# Side-chain changes in a minibinder against a bacterial glyoxalase-family protein

The starting design was a helical minibinder of 91 residues, modelled against a bacterial protein containing a glyoxalase/bleomycin resistance protein/dioxygenase domain. All structures and binding changes described here are computational predictions, not experimental observations.

Target sequence: MIKNISDVIIWSGDYKKLAKWYQETFDLEKIGEVNHPKDMCIGFRVGNMELWIGFHDKVKGKNKDKYRIMHNFVVDSVSKTYDMLVKKGVKFIAKPFKAPTFEKYFATFEDLDGNIMQLIGGK

Starting binder: SSGEEEELFRDQEAMLAEALADVVGEADAEEVLSELRQSELDRRLMGSFAMYLFRFYSGQELTPEEVLAMWDEFVVDYADFVTDEDLARAR

The predicted pose of the binder on its target:
């Protein structure tokens, strides 16, 4: 039976630029790079998971179906993380907000390719 | 830049319009949206309210009055999450 999600792969037509954006924006630890003509990607450590950003010839430009999949990044403080990322120029489509019935906080941003990503955590 | 900020606000309004139409229907959504545009601070909350509705109320049927009451509570609660930078930019 499924035990865990081991990694996320984000495809990009300009994968090096997108990978650099993630690395610099979130200060991610690079864990690997594959430079084979049939397998080009860059990997990062994100807690117990890995984030891989790779080339796919069928992926071009910005995400045109951005509500299909939204990745949630766990942080200690959504408000503090929001402030830091805004100063780095990250585009937030939703400022911090709270769930209606429980103590979870959210903020929604776009990465360089227009993929929608979300912070989740404490205040 | 100011051009990028205005495009972001338009995207946020479009998001909110879609979220409103989902819960009150297309006929009432524009009227509700026009009431939500009343101040610069309210304008800065549109993206957050759109995601709040989308995340927690998608598929529910609400009246315009119910949504406006939710908005009033949302605006009051926003002060707990607003940064000093957000307050400065809202002025």
């Amino acid at each position: 039976m499924i035990k865990n999600i081991s990694d996320v792969i984000i495809w990009s037509g300009d994968y090096k630029k997108l990978a650099k954006w993630y690395q610099e924006t979130f200060d991610l630890e690079k864990i690997g790079e594959v430079n084979h003509p049939k397998d080009m990607c860059i990997g990062f450590r994100v807690g117990n998971m890995e984030l891989w950003i790779g080339f796919h010839d069928k992926v071009k430009g910005k995400n045109k179906d951005k509500y299909r999949i939204m990745h949630n990044f766990v942080v200690d403080s959504v408000s503090k993380t929001y402030d830091m990322l805004v100063k780095k120029g990250v585009k937030f489509i939703a400022k911090p907000f709270k769930a209606p019935t429980f103590e979870k906080y959210f903020a929604t941003f776009e990465d360089l390719d227009g993929n929608i990503m979300q912070l989740i955590g404490g205040k | 830049s100011s051009g990028e900020e205005e495009e972001l606000f338009r995207d946020q309004e479009a998001m909110l319009a879609e979220a409103l139409a989902d819960v009150v229907g297309e006929a009432d959504a524009e009227e509700v949206l026009s009431e939500l545009r009343q101040s610069e601070l309210d304008r800065r909350l549109m993206g957050s309210f759109a995601m709040y509705l989308f995340r927690f109320y998608s598929g529910q049927e609400l009246t315009p009055e119910e949504v406006l009451a939710m908005w009033d509570e949302f605006v009051v609660d926003y002060a707990d999450f607003v940064t000093d930078e957000d307050l400065a930019r809202a002025r």

The binder lay along the target loop running from Ile93 to Phe102. On its helix 3, Ser48 hydrogen-bonded to the backbone of target Lys95, Met51 and Tyr52 leaned on target Phe97, and Phe56 met target Ala99, Pro100, Phe102 and Phe106. Helix 1 touched target Ile93, helix 4 reached target Pro96, Tyr105 and Lys123, and Asp86 on helix 5 formed a salt bridge with target Lys95.

Each candidate below carried changes to the best binder so far, called the parent.

## Arg44→Glu + Met51→Arg

This pair was predicted to be tolerated, with no real gain, and the parent stayed. Glu44 replaced a like-charge encounter with target Lys95 by a salt bridge, but binder Asp86 lost its own bridge to that lysine. Arg51 kept target Ala94 and Phe97 while losing Thr108. The gains and losses may have cancelled.

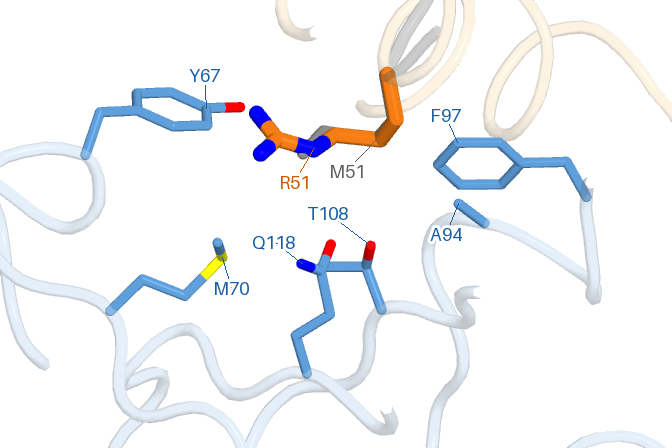
Met51→Arg, with the old side chain in gray, the new one in orange and target residues, including Ala94, Phe97 and Thr108, in blue. These views use one predicted model apiece and draw its polar contacts as dashes; a bond that most other predictions lack is treated as absent in the text.

## Met15→Arg + Phe56→Trp

The candidate came out far behind in the prediction. Met15 had rested against target Tyr67 and Ile93, and Phe56 against the nonpolar patch around target Pro100. The new binder could not be placed reliably, so a misplaced charge or an oversized ring is only a possible explanation.

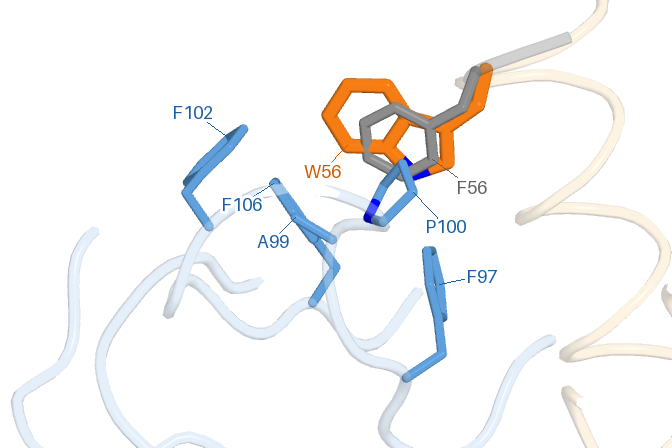
Phe56→Trp beside target Phe97, Ala99, Pro100, Phe102 and Phe106.

## Met51→Glu + Tyr78→Asn

Together these changes came out far ahead in the prediction and gave the new parent. Glu51 retained methionine's packing partners and added a hydrogen bond to target Thr108. Tyr78 had only grazed target Lys95 and Pro96, whereas Asn78 lay against target Phe97 and hydrogen-bonded to the Lys98 backbone. A short amide plausibly suits the exposed backbone of a loop. Binder Arg55 also gained a hydrogen bond to target Gln118, and neither change could be credited alone.

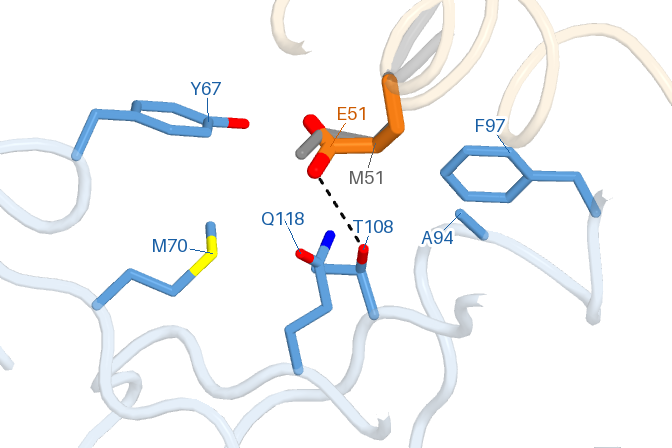
Met51→Glu among target Met70, Ala94, Phe97 and Thr108.

## Met15→Phe + Tyr57→Leu

This combination was predicted to be severely damaging. Phe15 reached target Tyr67 as well as Ile93, but Leu57 gave up tyrosine's contact with target Pro100, and binder Glu51 lost its hydrogen bond to target Thr108. New contacts along helix 1 may have come at the expense of helix 3.

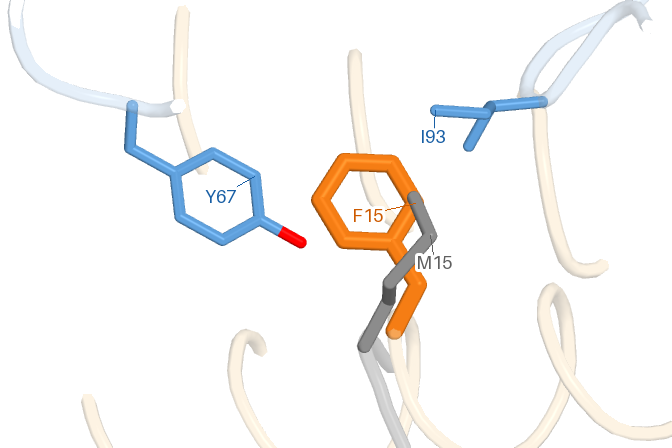
Met15→Phe next to target Tyr67 and Ile93.

## Arg55→Ile + Phe81→Leu

The prediction put this candidate behind the parent. Ile55 touched target Phe97 instead of Phe106, and its side chain could not hydrogen-bond to Gln118. Leu81 kept most of phenylalanine's neighbours, trading target Ser79 for Phe97. Either the missing polar group or the missing ring could have been responsible.

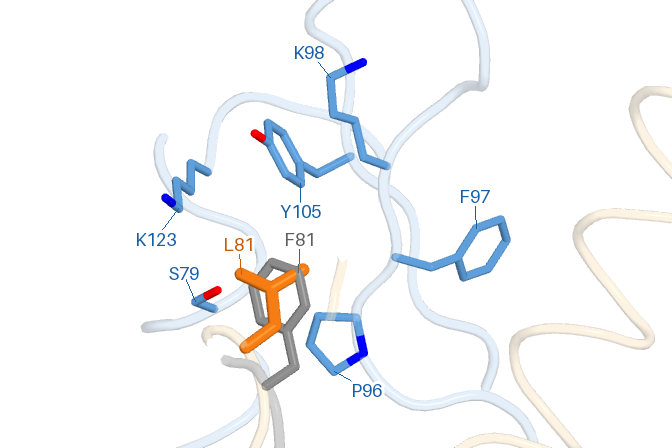
Phe81→Leu with target Ser79, Pro96, Phe97, Tyr105 and Lys123.

## Met15→Glu + Phe56→Ala

These changes were predicted to do heavy damage. No dependable bound arrangement emerged. Chemically, alanine removed the ring that had covered the patch around target Pro100, while glutamate put a charge where methionine had met target Ile93.

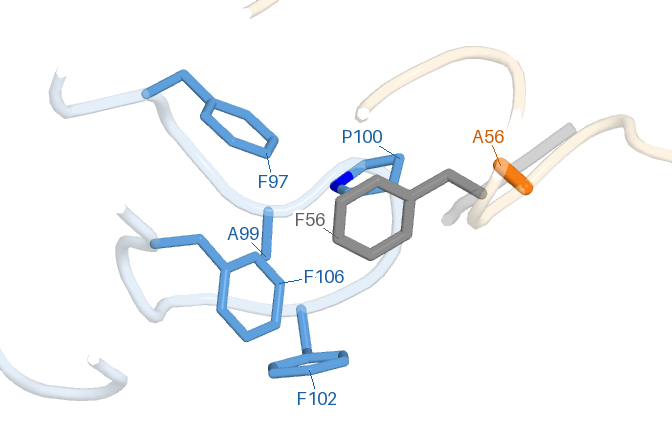
Phe56→Ala near target Ala99, Pro100, Phe102 and Phe106.

## Gly47→Tyr + Phe56→Tyr

With these tyrosines, the binder fell far behind in the prediction. Its position on the target was uncertain, so the reasons are speculative. Gly47 had sat at the edge of target Ile93 and Ala94, perhaps with no room for a ring, and the Tyr56 hydroxyl may have been ill suited to a nonpolar site.

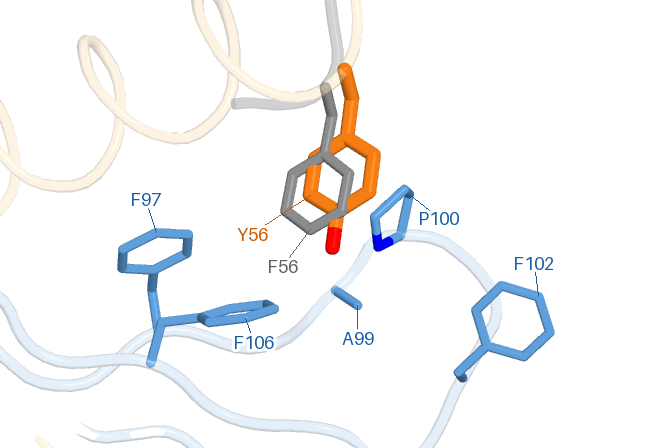
Phe56→Tyr alongside target Ala99, Pro100, Phe102 and Phe106.

## Glu51→Met + Phe56→Leu

The pair was predicted to be strongly damaging. Met51 preserved the packing but lost the hydrogen bond to target Thr108, and binder Arg55 lost its bond to target Gln118. Leu56 held only target Pro100, leaving Ala99, Phe102 and Phe106. A branched aliphatic side chain apparently could not span the surface that the flat ring had covered.

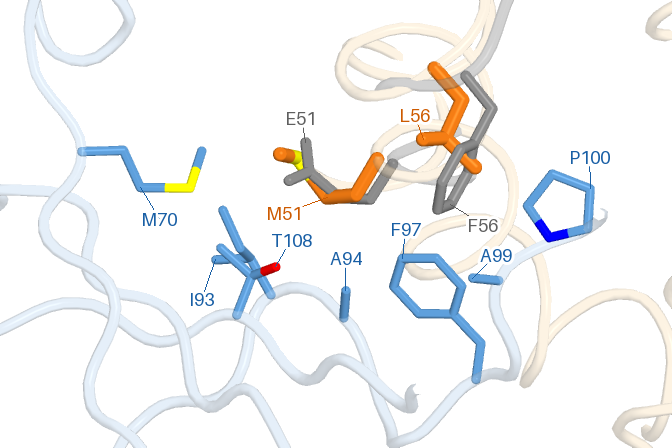
Glu51→Met + Phe56→Leu with target Ala94, Phe97, Pro100 and Thr108.

## Tyr57→His + Glu85→Asp

This candidate came out behind in the prediction. His57 did not maintain tyrosine's packing against target Pro100, and position 85 had no lasting target contact with either acid. The lost ring-on-proline contact is the more visible explanation, although an effect of Asp85 on the binder's own helix remains possible.

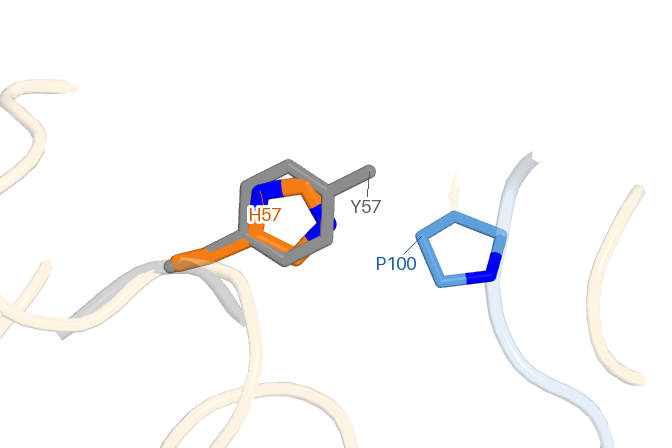
Tyr57→His beside target Pro100.

## Asp11→Glu + Glu51→Met

These changes were predicted to be advantageous, and both were carried forward. Asp11 had scarcely reached target Lys91. Glu11, a methylene longer, formed salt bridges with target Lys66 and Lys91, despite approaching the like-charged Glu110. Met51 gave up the hydrogen bond to target Thr108 but added packing against Met70, while binder Arg55 lost its bond to target Gln118.

Glu51 was therefore dispensable here. Because the same reversion had accompanied Phe56→Leu, this result also suggests that the leucine caused most of that earlier loss.

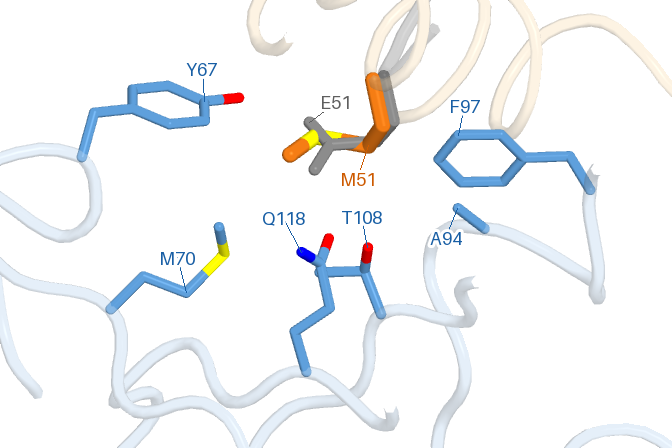
Glu51→Met among target Met70, Ala94, Phe97 and Thr108.

## Leu8→Glu + Arg44→Gly

Against the new parent, this pair was predicted to be damaging. Leu8 had rested on target Lys91 and Ile93, whereas Glu8 found no stable partner. Binder Glu11 lost its bridge to target Lys66, and binder Gln12 its bond to the target Ile93 backbone, suggesting that helix 1 had loosened. Gly44 remained marginal to target Lys95, though glycine can also destabilize a helix.

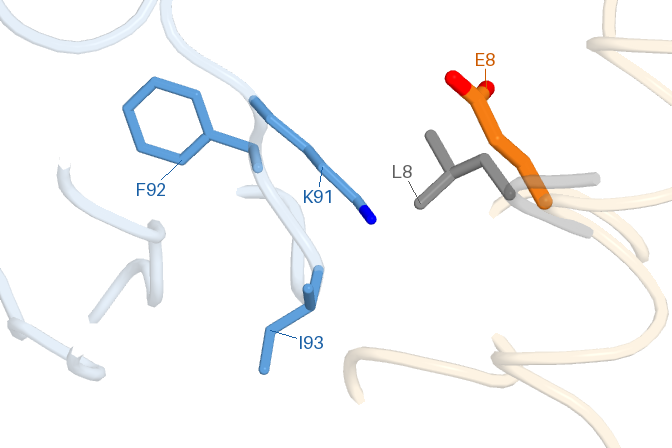
Leu8→Glu near target Lys91, Phe92 and Ile93.

## Glu11→Tyr + Phe56→Ile

The prediction left this combination far behind. Tyr11 replaced the salt bridges with hydrogen bonds to target Lys66 and Glu110 and packing against Ile93. Ile56, like leucine before it, touched only target Pro100. The tyrosine's new contacts evidently did not make up for the lost charge pairing and aromatic coverage.

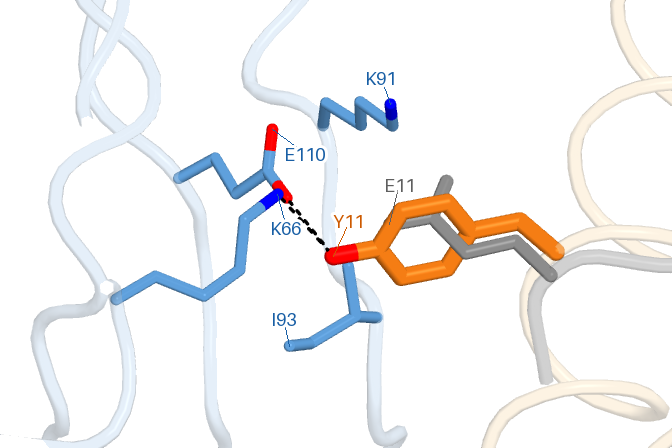
Glu11→Tyr with target Lys66, Lys91, Ile93 and Glu110.

## Phe56→Met + Tyr57→Pro

Changing these neighbours was predicted to be highly damaging. Neither new residue stayed in contact with the target, binder Tyr52 came off target Phe97, and binder Asp86 lost its bridge to target Lys95. Besides the loss of the Phe56 ring, proline may have distorted this part of helix 3.

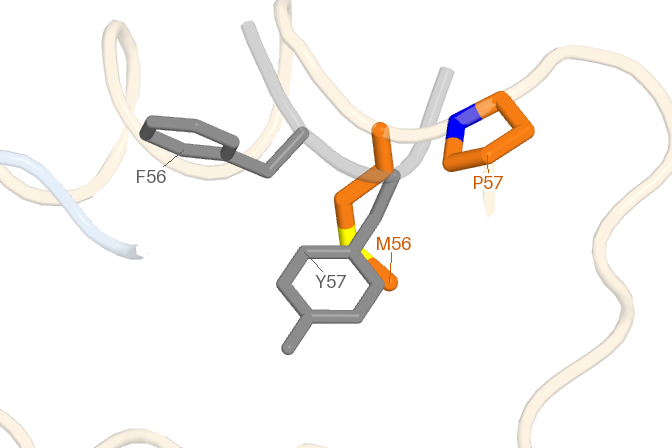
Phe56→Met + Tyr57→Pro, with the old binder superimposed on the new pose and no target residue near enough to draw.

## Arg44→Ile + Arg55→Asn

This candidate came out ahead in the prediction and became the parent. Both arginines had been making only glancing contact. Ile44 now packed against target Lys95, plausibly using the lysine's hydrocarbon stem without repelling its charge. Asn55 hydrogen-bonded to target Gln118, a natural pairing of amides, and binder Tyr57 settled against target Pro100. The share due to each change was not separated.

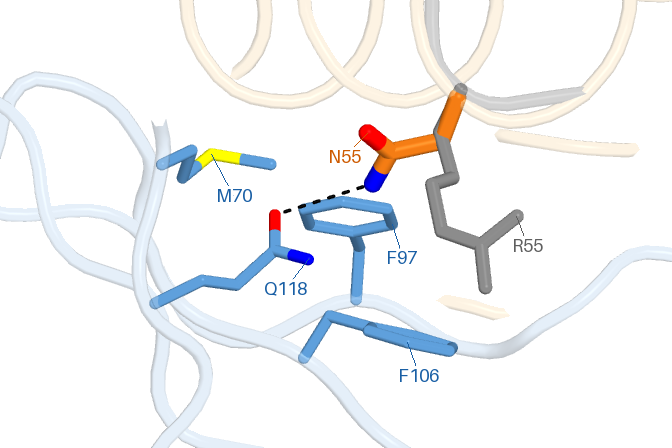
Arg55→Asn with target Met70, Phe97, Phe106 and Gln118.

## Glu18→His + Asp80→Glu

The pair was predicted to be tolerated but brought no advantage, so it was not kept. His18 lost a faint contact with target Tyr67. Glu80 preserved the salt bridge to target Lys123 and added packing there, suggesting that either acid could serve.

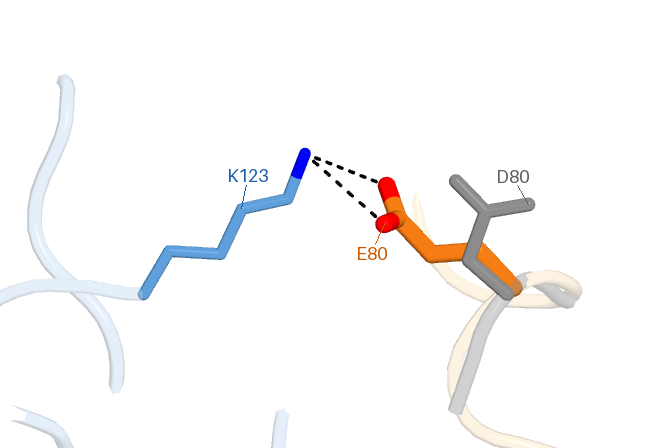
Asp80→Glu beside target Lys123.

## Asp42→Phe + Glu66→Gln

These changes came out about level in the prediction, and the parent was retained. Neither binder position engaged the target consistently before or after, which probably explains the indifference.

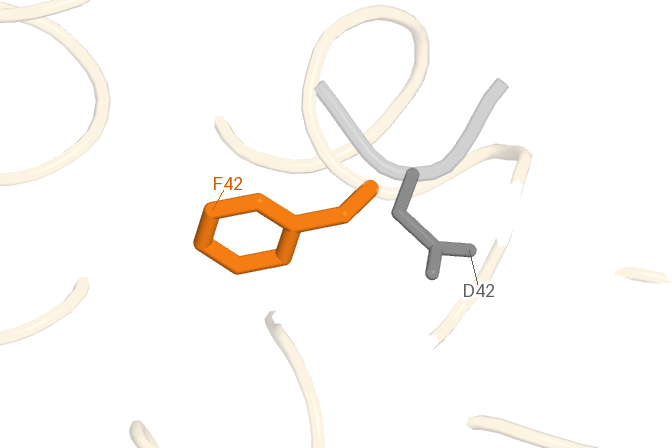
Asp42→Phe, with no target residue close enough to show.

## Met15→Ile + Phe81→Asp

This combination fell behind in the prediction. Ile15 still touched target Ile93. Asp81 lost phenylalanine's packing against target Ser79, Pro96, Tyr105 and Lys123, along with a backbone hydrogen bond to Lys95. It formed a salt bridge with target Lys123, but binder Asp80 lost its own, so the packing seems to have been surrendered for little return.

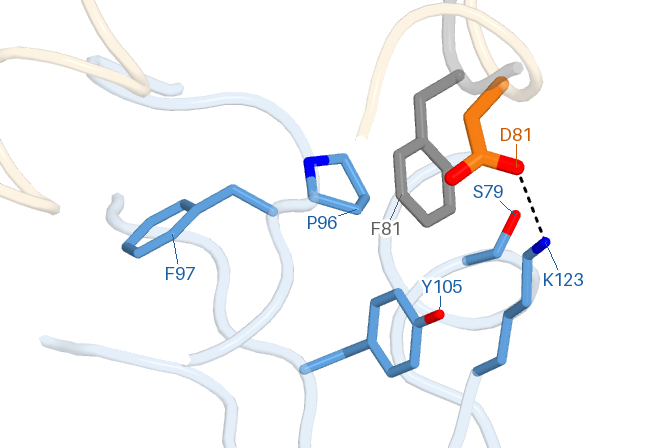
Phe81→Asp among target Ser79, Pro96, Tyr105 and Lys123.

## The best design and what the target favors

The best design carried Asp11→Glu + Arg44→Ile + Arg55→Asn + Tyr78→Asn, with position 51 back at methionine. It came out far ahead of the start in the prediction, with a confidently modelled interface.

Final binder: SSGEEEELFREQEAMLAEALADVVGEADAEEVLSELRQSELDRILMGSFAMYLFNFYSGQELTPEEVLAMWDEFVVDNADFVTDEDLARAR

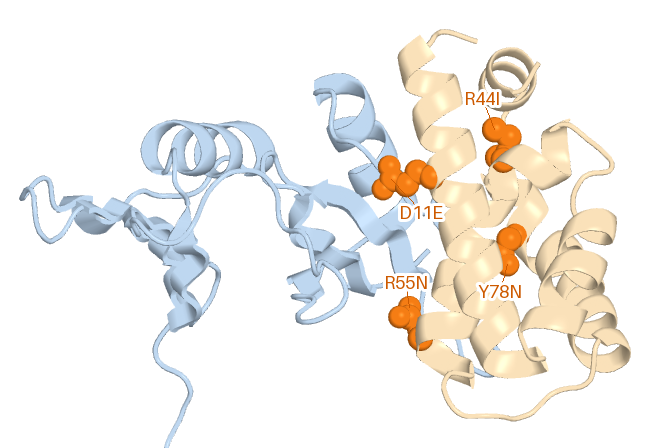
The final complex, with the target in pale blue, the binder in pale orange and side chains that differ from the start as orange spheres.

The predictions favor a binder that covers the target's Ile93 to Phe102 loop with nonpolar side chains: phenylalanine at 56 and 81, Met51, Tyr52 and Phe74 around target Phe97, Tyr57 on target Pro100, and Ile44 along target Lys95. Leu8 and Met15 extend that packing on helix 1.

Around this core, they favor polar groups of the right reach. Binder Gln12, Ser48 and Asn78 bond to the loop's backbone, Asn55 meets target Gln118, and acids at 11, 80 and 86 pair with the target's lysines. Since the changes came in pairs, these individual preferences remain inferences.

The clearest thing to avoid is replacing binder Phe56: every candidate that did so was predicted to be far worse, whatever the accompanying change. The predictions also argue against charges at binder positions 8, 15 and 81, and against giving up Tyr57, while peripheral positions such as 18, 42 and 66 appear to leave room for variation.